# Mutating a nanobody against a bacterial four helix bundle protein

The target is a four helix bundle protein from bacteria, possibly one domain of a longer chain. The nanobody's site on it is mostly helical, mixing hydrophobic side chains with polar and charged ones.

Target sequence: MDMVVQIYQLSTAFPNSEIYRLTSQITRAASSVPANIAEGHARGTTKIDFAHFLAIAKGSLMETETFLMLAVRLNNLTPEQANPTLSLITEISKMLTSLRYRILNN

Starting nanobody: QVQLQESGGGLVQPGGSLRLSCAASGSISDVIGMGWYRQTPGNQRELVATIFIGILTNYADSLKGRFTISRENAENTVYLQMNSLKPEDTAIYYCKYSDLSDDDDLESYWGQGTQVTVSS

Here is the predicted structure of the unmutated complex.
Amino acid sequence: MDMVVQIYQLSTAFPNSEIYRLTSQITRAASSVPANIAEGHARGTTKIDFAHFLAIAKGSLMETETFLMLAVRLNNLTPEQANPTLSLITEISKMLTSLRYRILNN
Amino acid sequence: QVQLQESGGGLVQPGGSLRLSCAASGSISDVIGMGWYRQTPGNQRELVATIFIGILTNYADSLKGRFTISRENAENTVYLQMNSLKPEDTAIYYCKYSDLSDDDDLESYWGQGTQVTVSS
Repeated sequence: MDMVVQIYQLSTAFPNSEIYRLTSQITRAASSVPANIAEGHARGTTKIDFAHFLAIAKGSLMETETFLMLAVRLNNLTPEQANPTLSLITEISKMLTSLRYRILNN
Repeated sequence: QVQLQESGGGLVQPGGSLRLSCAASGSISDVIGMGWYRQTPGNQRELVATIFIGILTNYADSLKGRFTISRENAENTVYLQMNSLKPEDTAIYYCKYSDLSDDDDLESYWGQGTQVTVSS
């Protein structure tokens, strides 16, 4: 299951009082990850442009991680609910870092 | 050196469904992304959906969850499931494939396009 879909599904467990705060922020951040890759990909005639958008996407990914960790700390999610998605975020982060390194150092 | 074979387009009534497929073959390298764009006359190609690095999906905001992109069994084939089709979805649908060449340069390839017509 895709990371963005997992985030949307997890956010359904948040209280209605969080709709304009945590729910809005985490879903925006998660959706920005593939959206930034798509922006660089659609423009993608140079390695430098693509690498720039990969860096932005990674920033949004780390923001998503931060909000997910906060959701656990606020007891909106259990660690068991969040851990599969946190593991997926880590894997994607490694893929983005490795890809950006290859593009910039070759 | 990458060839894209698109299939699944055609004529369908409003509310119907179609499933597009795009298979990449030839000199396949490290795949960055595969996905679908569409174009109506007089307009630029617009993003429909893409899978990046085999794992991250991206959709155009305007599709309201009616379309699903998928990849099956680590193949170099992607599918676009299109449900609840509307006349506004009438367009030529193009597959796009991107990878890194042997020299780690970005390379992109486009299919020839497949017509989707939603009409009563």

At the start, the binder's CDR2 covers target residues including I37, I92 and M95, while CDR1 and CDR3 share target F50, L99 and R102. Numbering is sequential along each chain and follows no antibody scheme. Every structure and outcome here is computed, and nothing has been measured.

## Round 1: S to D at position 29, D to E at position 102

These mutations are predicted to be tolerated, with no clear change, so the starting design remains the current lead. Neither position holds a steady target contact before or after, which probably explains the indifference.

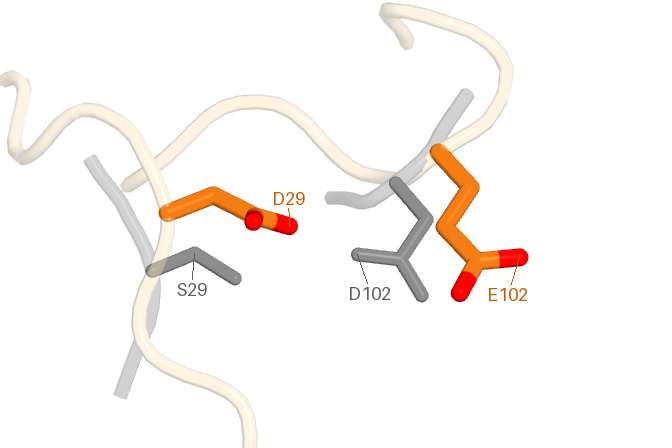
Binder D29 and E102, with old side chains gray and new ones orange; target residues, blue in close-ups, are too distant to appear here. Dashes in these pictures mark polar contacts in a single prediction; the text follows the consensus of the predictions, so the two can differ.

## Round 2: I to L at position 53, T to P at position 57

The pair gives a predicted gain and becomes the current lead. In CDR2, L53 keeps isoleucine's contact with target M95 and also reaches target L96. Binder P57 still rests against target D2, though threonine's hydrogen bonds to it are gone. Broader hydrophobic packing or a stiffer loop may outweigh those bonds, but the two effects cannot be separated.

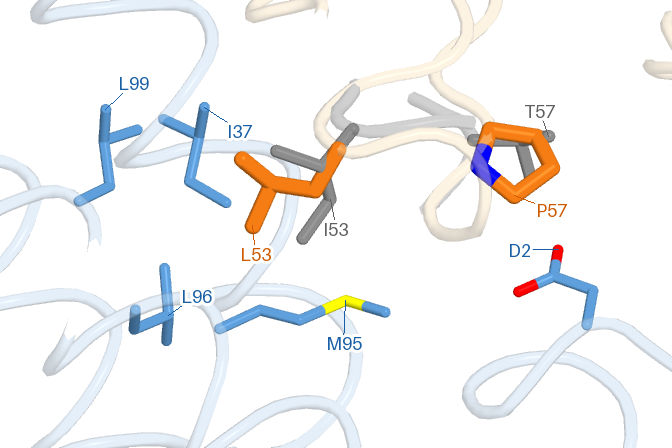
Binder L53 and P57 with target D2, I37, M95, L96 and L99.

## Round 3: F to Y at position 52, L to I at position 53

Predicted binding is much weaker, and the variant cannot be placed reliably. In the current lead, F52 lies against target I37, A38 and H41. Since position 53 merely returns to its starting residue, suspicion falls on tyrosine's hydroxyl, which may be hard to bury there.

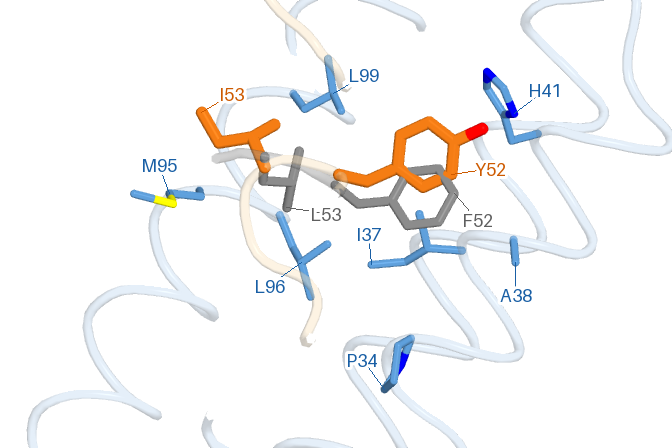
Binder Y52 and I53, overlaid on the current lead's pose, near target I37, A38, H41 and M95.

## Round 4: I to W at position 32, S to T at position 98

The modelled interaction gets weaker. In CDR1, W32 keeps the contacts with target F50 and L99 and adds target H41. In CDR3, T98 loses serine's hydrogen bond to that histidine and only grazes it. The extra bulk may crowd a useful polar contact.

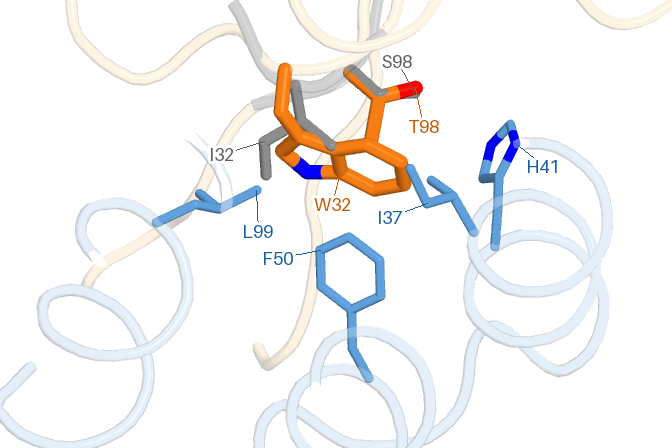
Binder W32 and T98 with target I37, H41, F50 and L99.

## Round 5: P to I at position 57, N to D at position 58

Predicted affinity is lower. Binder I57 only brushes target D2 and P34, whereas proline sits against D2. Binder D58 meets target A38 more fully than asparagine does, but a negative charge may suit this nonpolar spot poorly.

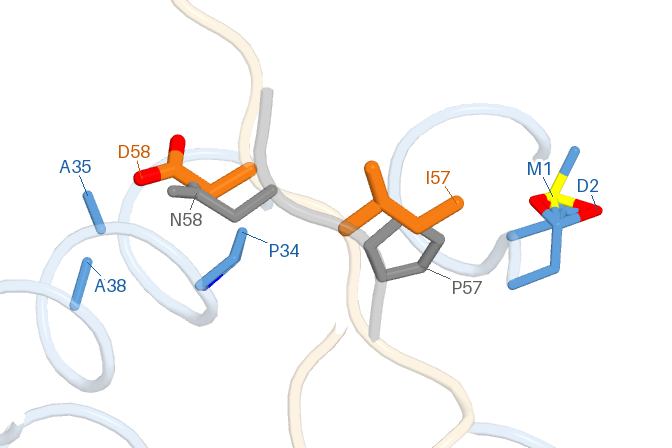
Binder I57 and D58 beside target D2, P34, A35 and A38.

## Round 6: F to L at position 52, I to F at position 55

The result is a large predicted loss, with no dependable complex to inspect. Leucine may underfill the space that binder F52 occupies, while phenylalanine may be too bulky where binder I55 fits against target L88, I92 and M95.

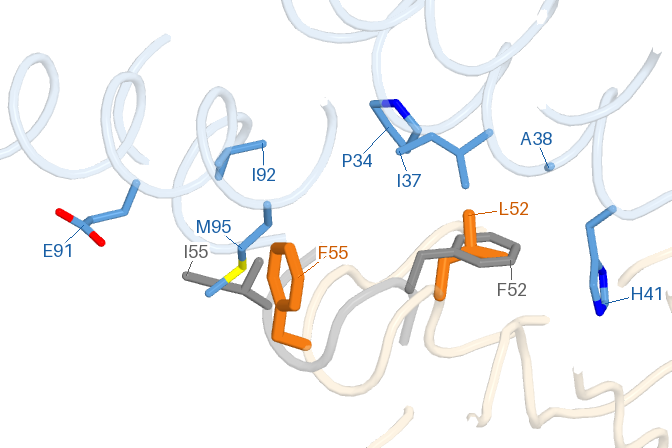
Binder L52 and F55 with target I37, H41, I92 and M95.

## Round 7: L to K at position 56, D to E at position 104

This combination is predicted to be severely damaging and leaves the binder's placement uncertain. In the current lead, L56 contacts target I92, and D104 contacts target N106. Putting a charge against isoleucine seems a likelier cause than lengthening an acidic side chain.

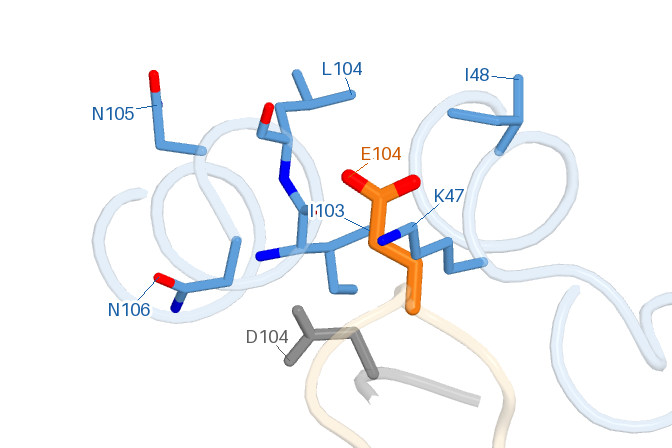
Binder E104, overlaid on the current lead's pose, near target K47, I103 and N106.

## Round 8: S to G at position 98, D to T at position 104

Predicted affinity is far lower, and no convincing arrangement emerges. Glycine lacks the hydroxyl that binder S98 offers target H41 and may also loosen CDR3. Threonine alters the residue facing target N106, so either mutation could contribute.

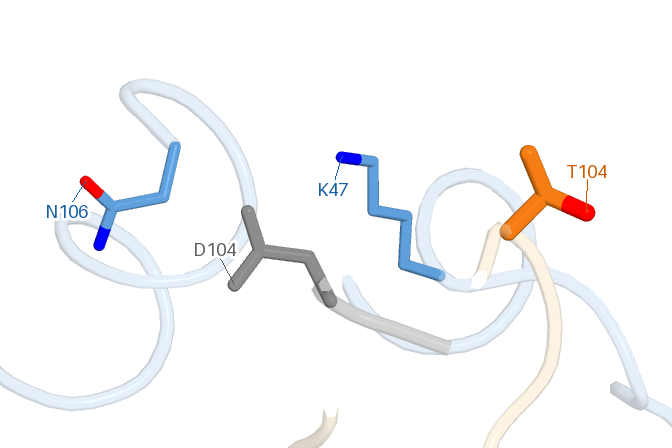
Binder T104, overlaid on the current lead's pose, with target K47 and N106.

## Round 9: L to I at position 56, S to R at position 98

The modelled interaction gets much weaker. Without a trustworthy structure the cause is unclear, but arginine is probably too long for serine's place beside target H41. Isoleucine's different branching could also disturb packing against target I92.

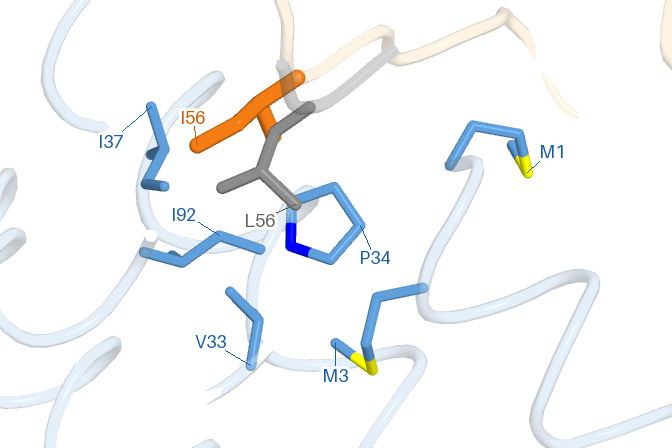
Binder I56 among target M3, V33, P34, I37 and I92.

## Round 10: I to V at position 55, L to I at position 106

Predicted binding is essentially unchanged, and the current lead stays. Binder V55 keeps target I92 but loses target L88 and M95. In CDR3, I106 retains target F50 and adds target K47, which also gains a backbone hydrogen bond from binder D104. These shifts may cancel out.

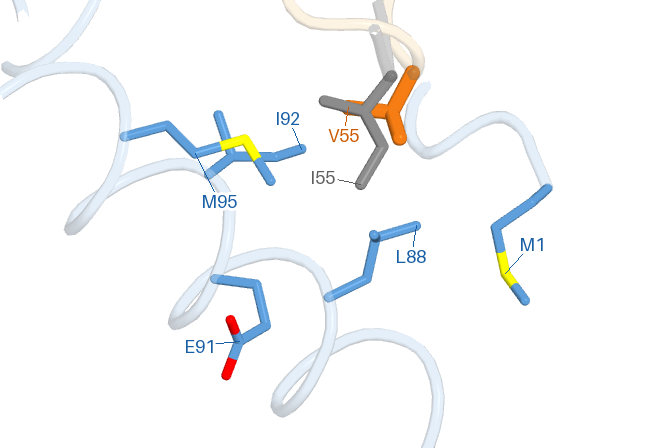
Binder V55 with target L88, E91, I92 and M95.

## Round 11: P to K at position 57, K to Y at position 96

Together these bring a predicted loss. Binder Y96 packs against and hydrogen bonds to target H41, which lysine hardly reaches. However, binder K57 leaves target D2 and only skims target P34. Losing proline may cost more than tyrosine adds.

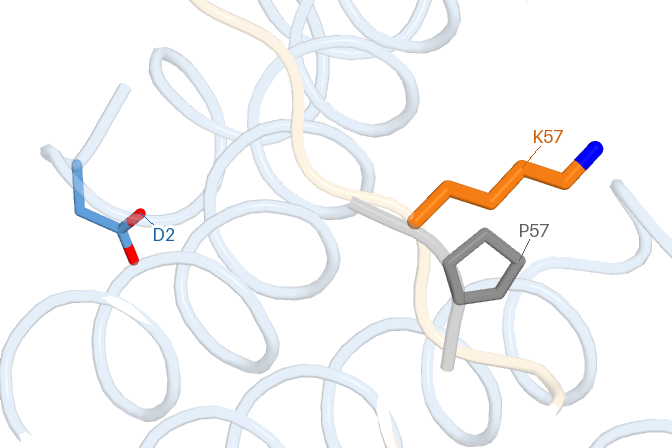
Binder K57 and target D2.

## Round 12: D to E at position 30, S to G at position 98

Here predicted binding is far weaker. In CDR1, E30 preserves the salt bridge to target R102 and adds packing against it. Binder G98 loses the hydrogen bond and nearly all contact with target H41. As in round 8, removing the serine is a plausible cause, though it is not tested alone.

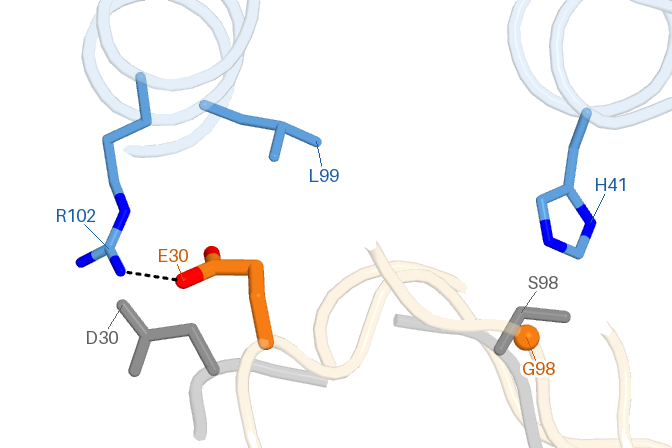
Binder E30 and G98 with target H41, L99 and R102.

## Round 13: F to L at position 52, I to N at position 55

A large predicted loss follows, and the binder has no reliable position. As in round 6, the ring facing target I37, A38 and H41 is removed. Asparagine would also bring a polar amide to hydrophobic target L88, I92 and M95, probably a poor match.

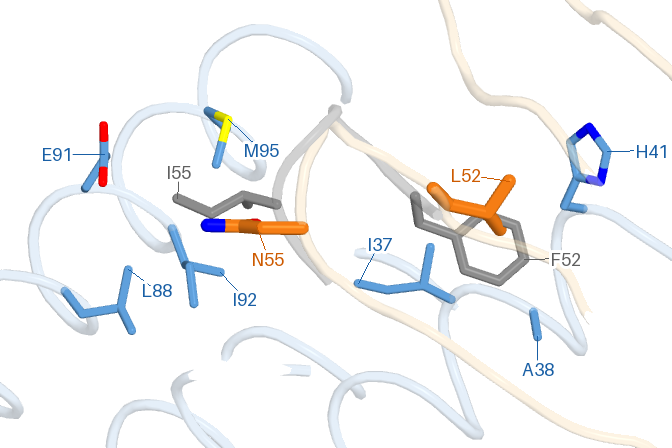
Binder L52 and N55 with target I37, H41, L88, I92 and M95.

## Round 14: L to Y at position 53, L to F at position 106

The two mutations are predicted to be highly damaging, and the complex is too uncertain to read. In the current lead, L53 meets target M95 and L96, and L106 meets target F50. One or both places may lack room for an aromatic ring.

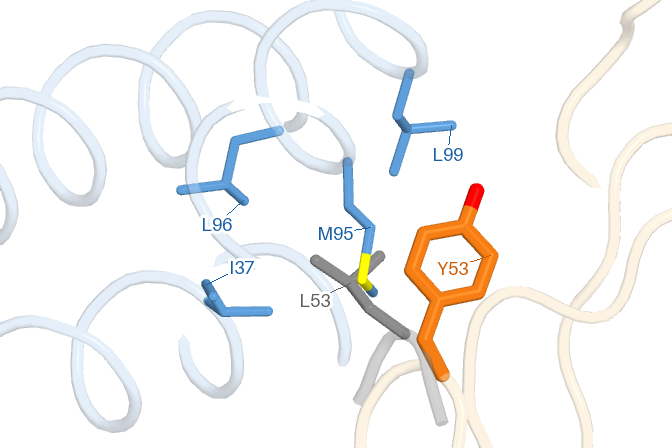
Binder Y53 with target I37, M95, L96 and L99.

## Round 15: N to Y at position 58, D to S at position 103

Predicted affinity is higher, and this variant becomes the current lead. Where asparagine only grazes the surface, binder Y58 lies across target P34, A35 and A38, small nonpolar residues that can accommodate a flat ring. Binder S103 turns a marginal contact with target K47 into a backbone hydrogen bond, and binder S101 and D104 gain such bonds to it too. Either improvement, or both, could account for the gain.

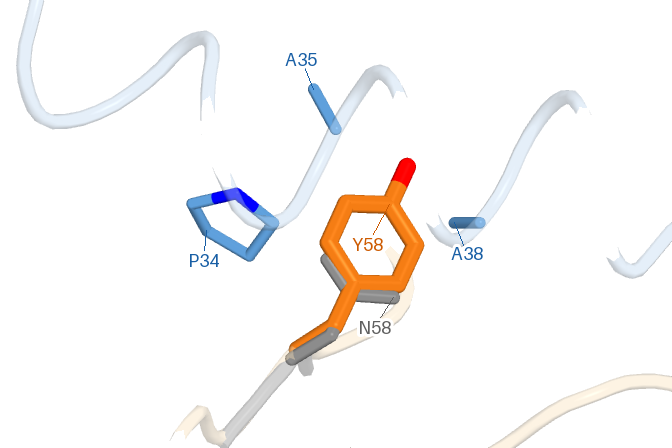
Binder Y58 with target P34, A35 and A38.

## Round 16: P to I at position 57, Y to W at position 58

Against the new current lead, predicted binding is weaker. Binder I57 still contacts target D2, binder W58 still covers target P34, A35 and A38, and binder K96 gains packing against target H41. The contacts do not explain the loss.

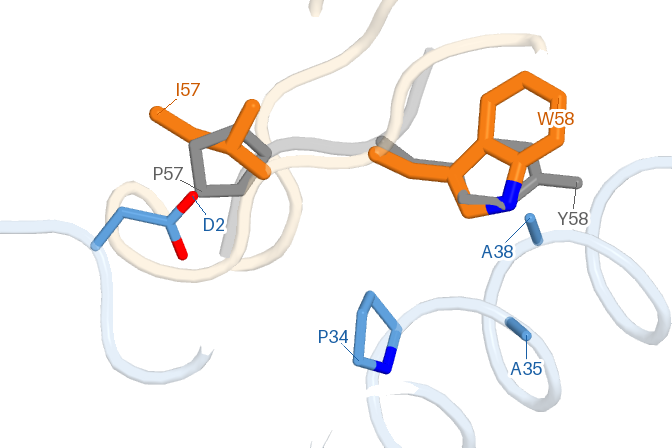
Binder I57 and W58 with target D2, P34, A35 and A38.

## The resulting design and what the target wants

The best design overall comes from round 15, with predicted binding far stronger than at the start. It carries I to L at position 53, T to P at position 57, N to Y at position 58 and D to S at position 103.

Final nanobody: QVQLQESGGGLVQPGGSLRLSCAASGSISDVIGMGWYRQTPGNQRELVATIFLGILPYYADSLKGRFTISRENAENTVYLQMNSLKPEDTAIYYCKYSDLSDSDDLESYWGQGTQVTVSS

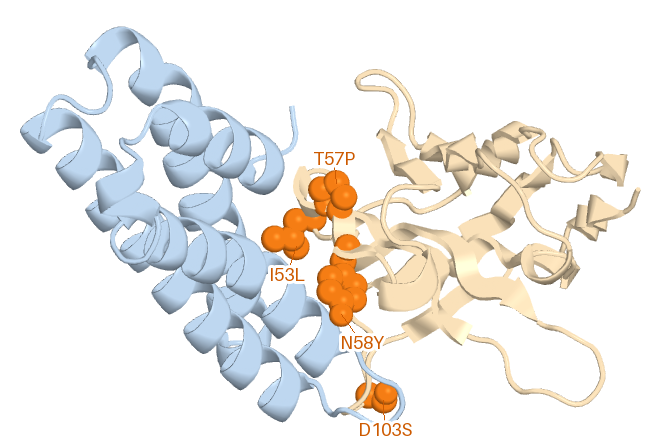
The whole final complex, with the target pale blue, the binder pale orange and side chains that differ from the start as orange spheres.

The predictions favor a hydrophobic CDR2 of closely matched shape: F52 against target I37, A38 and H41, L53 against target M95 and L96, and aliphatic residues at positions 55 and 56 around target I92. Binder P57 beside target D2 and binder Y58 over target P34, A35 and A38 complete this face.

Elsewhere they favor binder S98 hydrogen bonding to target H41, an acidic residue at position 30 for target R102, and a CDR3 backbone that engages target K47, as it does with S103. Aliphatic binder residues at positions 32, 100 and 106 cover target F50 and L99.

Because the mutations come in pairs, each single preference is an inference. With that caveat, the predictions argue against replacing binder F52, P57 or S98, placing polar or charged side chains at positions 55 and 56, and introducing aromatic rings at positions 32, 53, 55 or 106.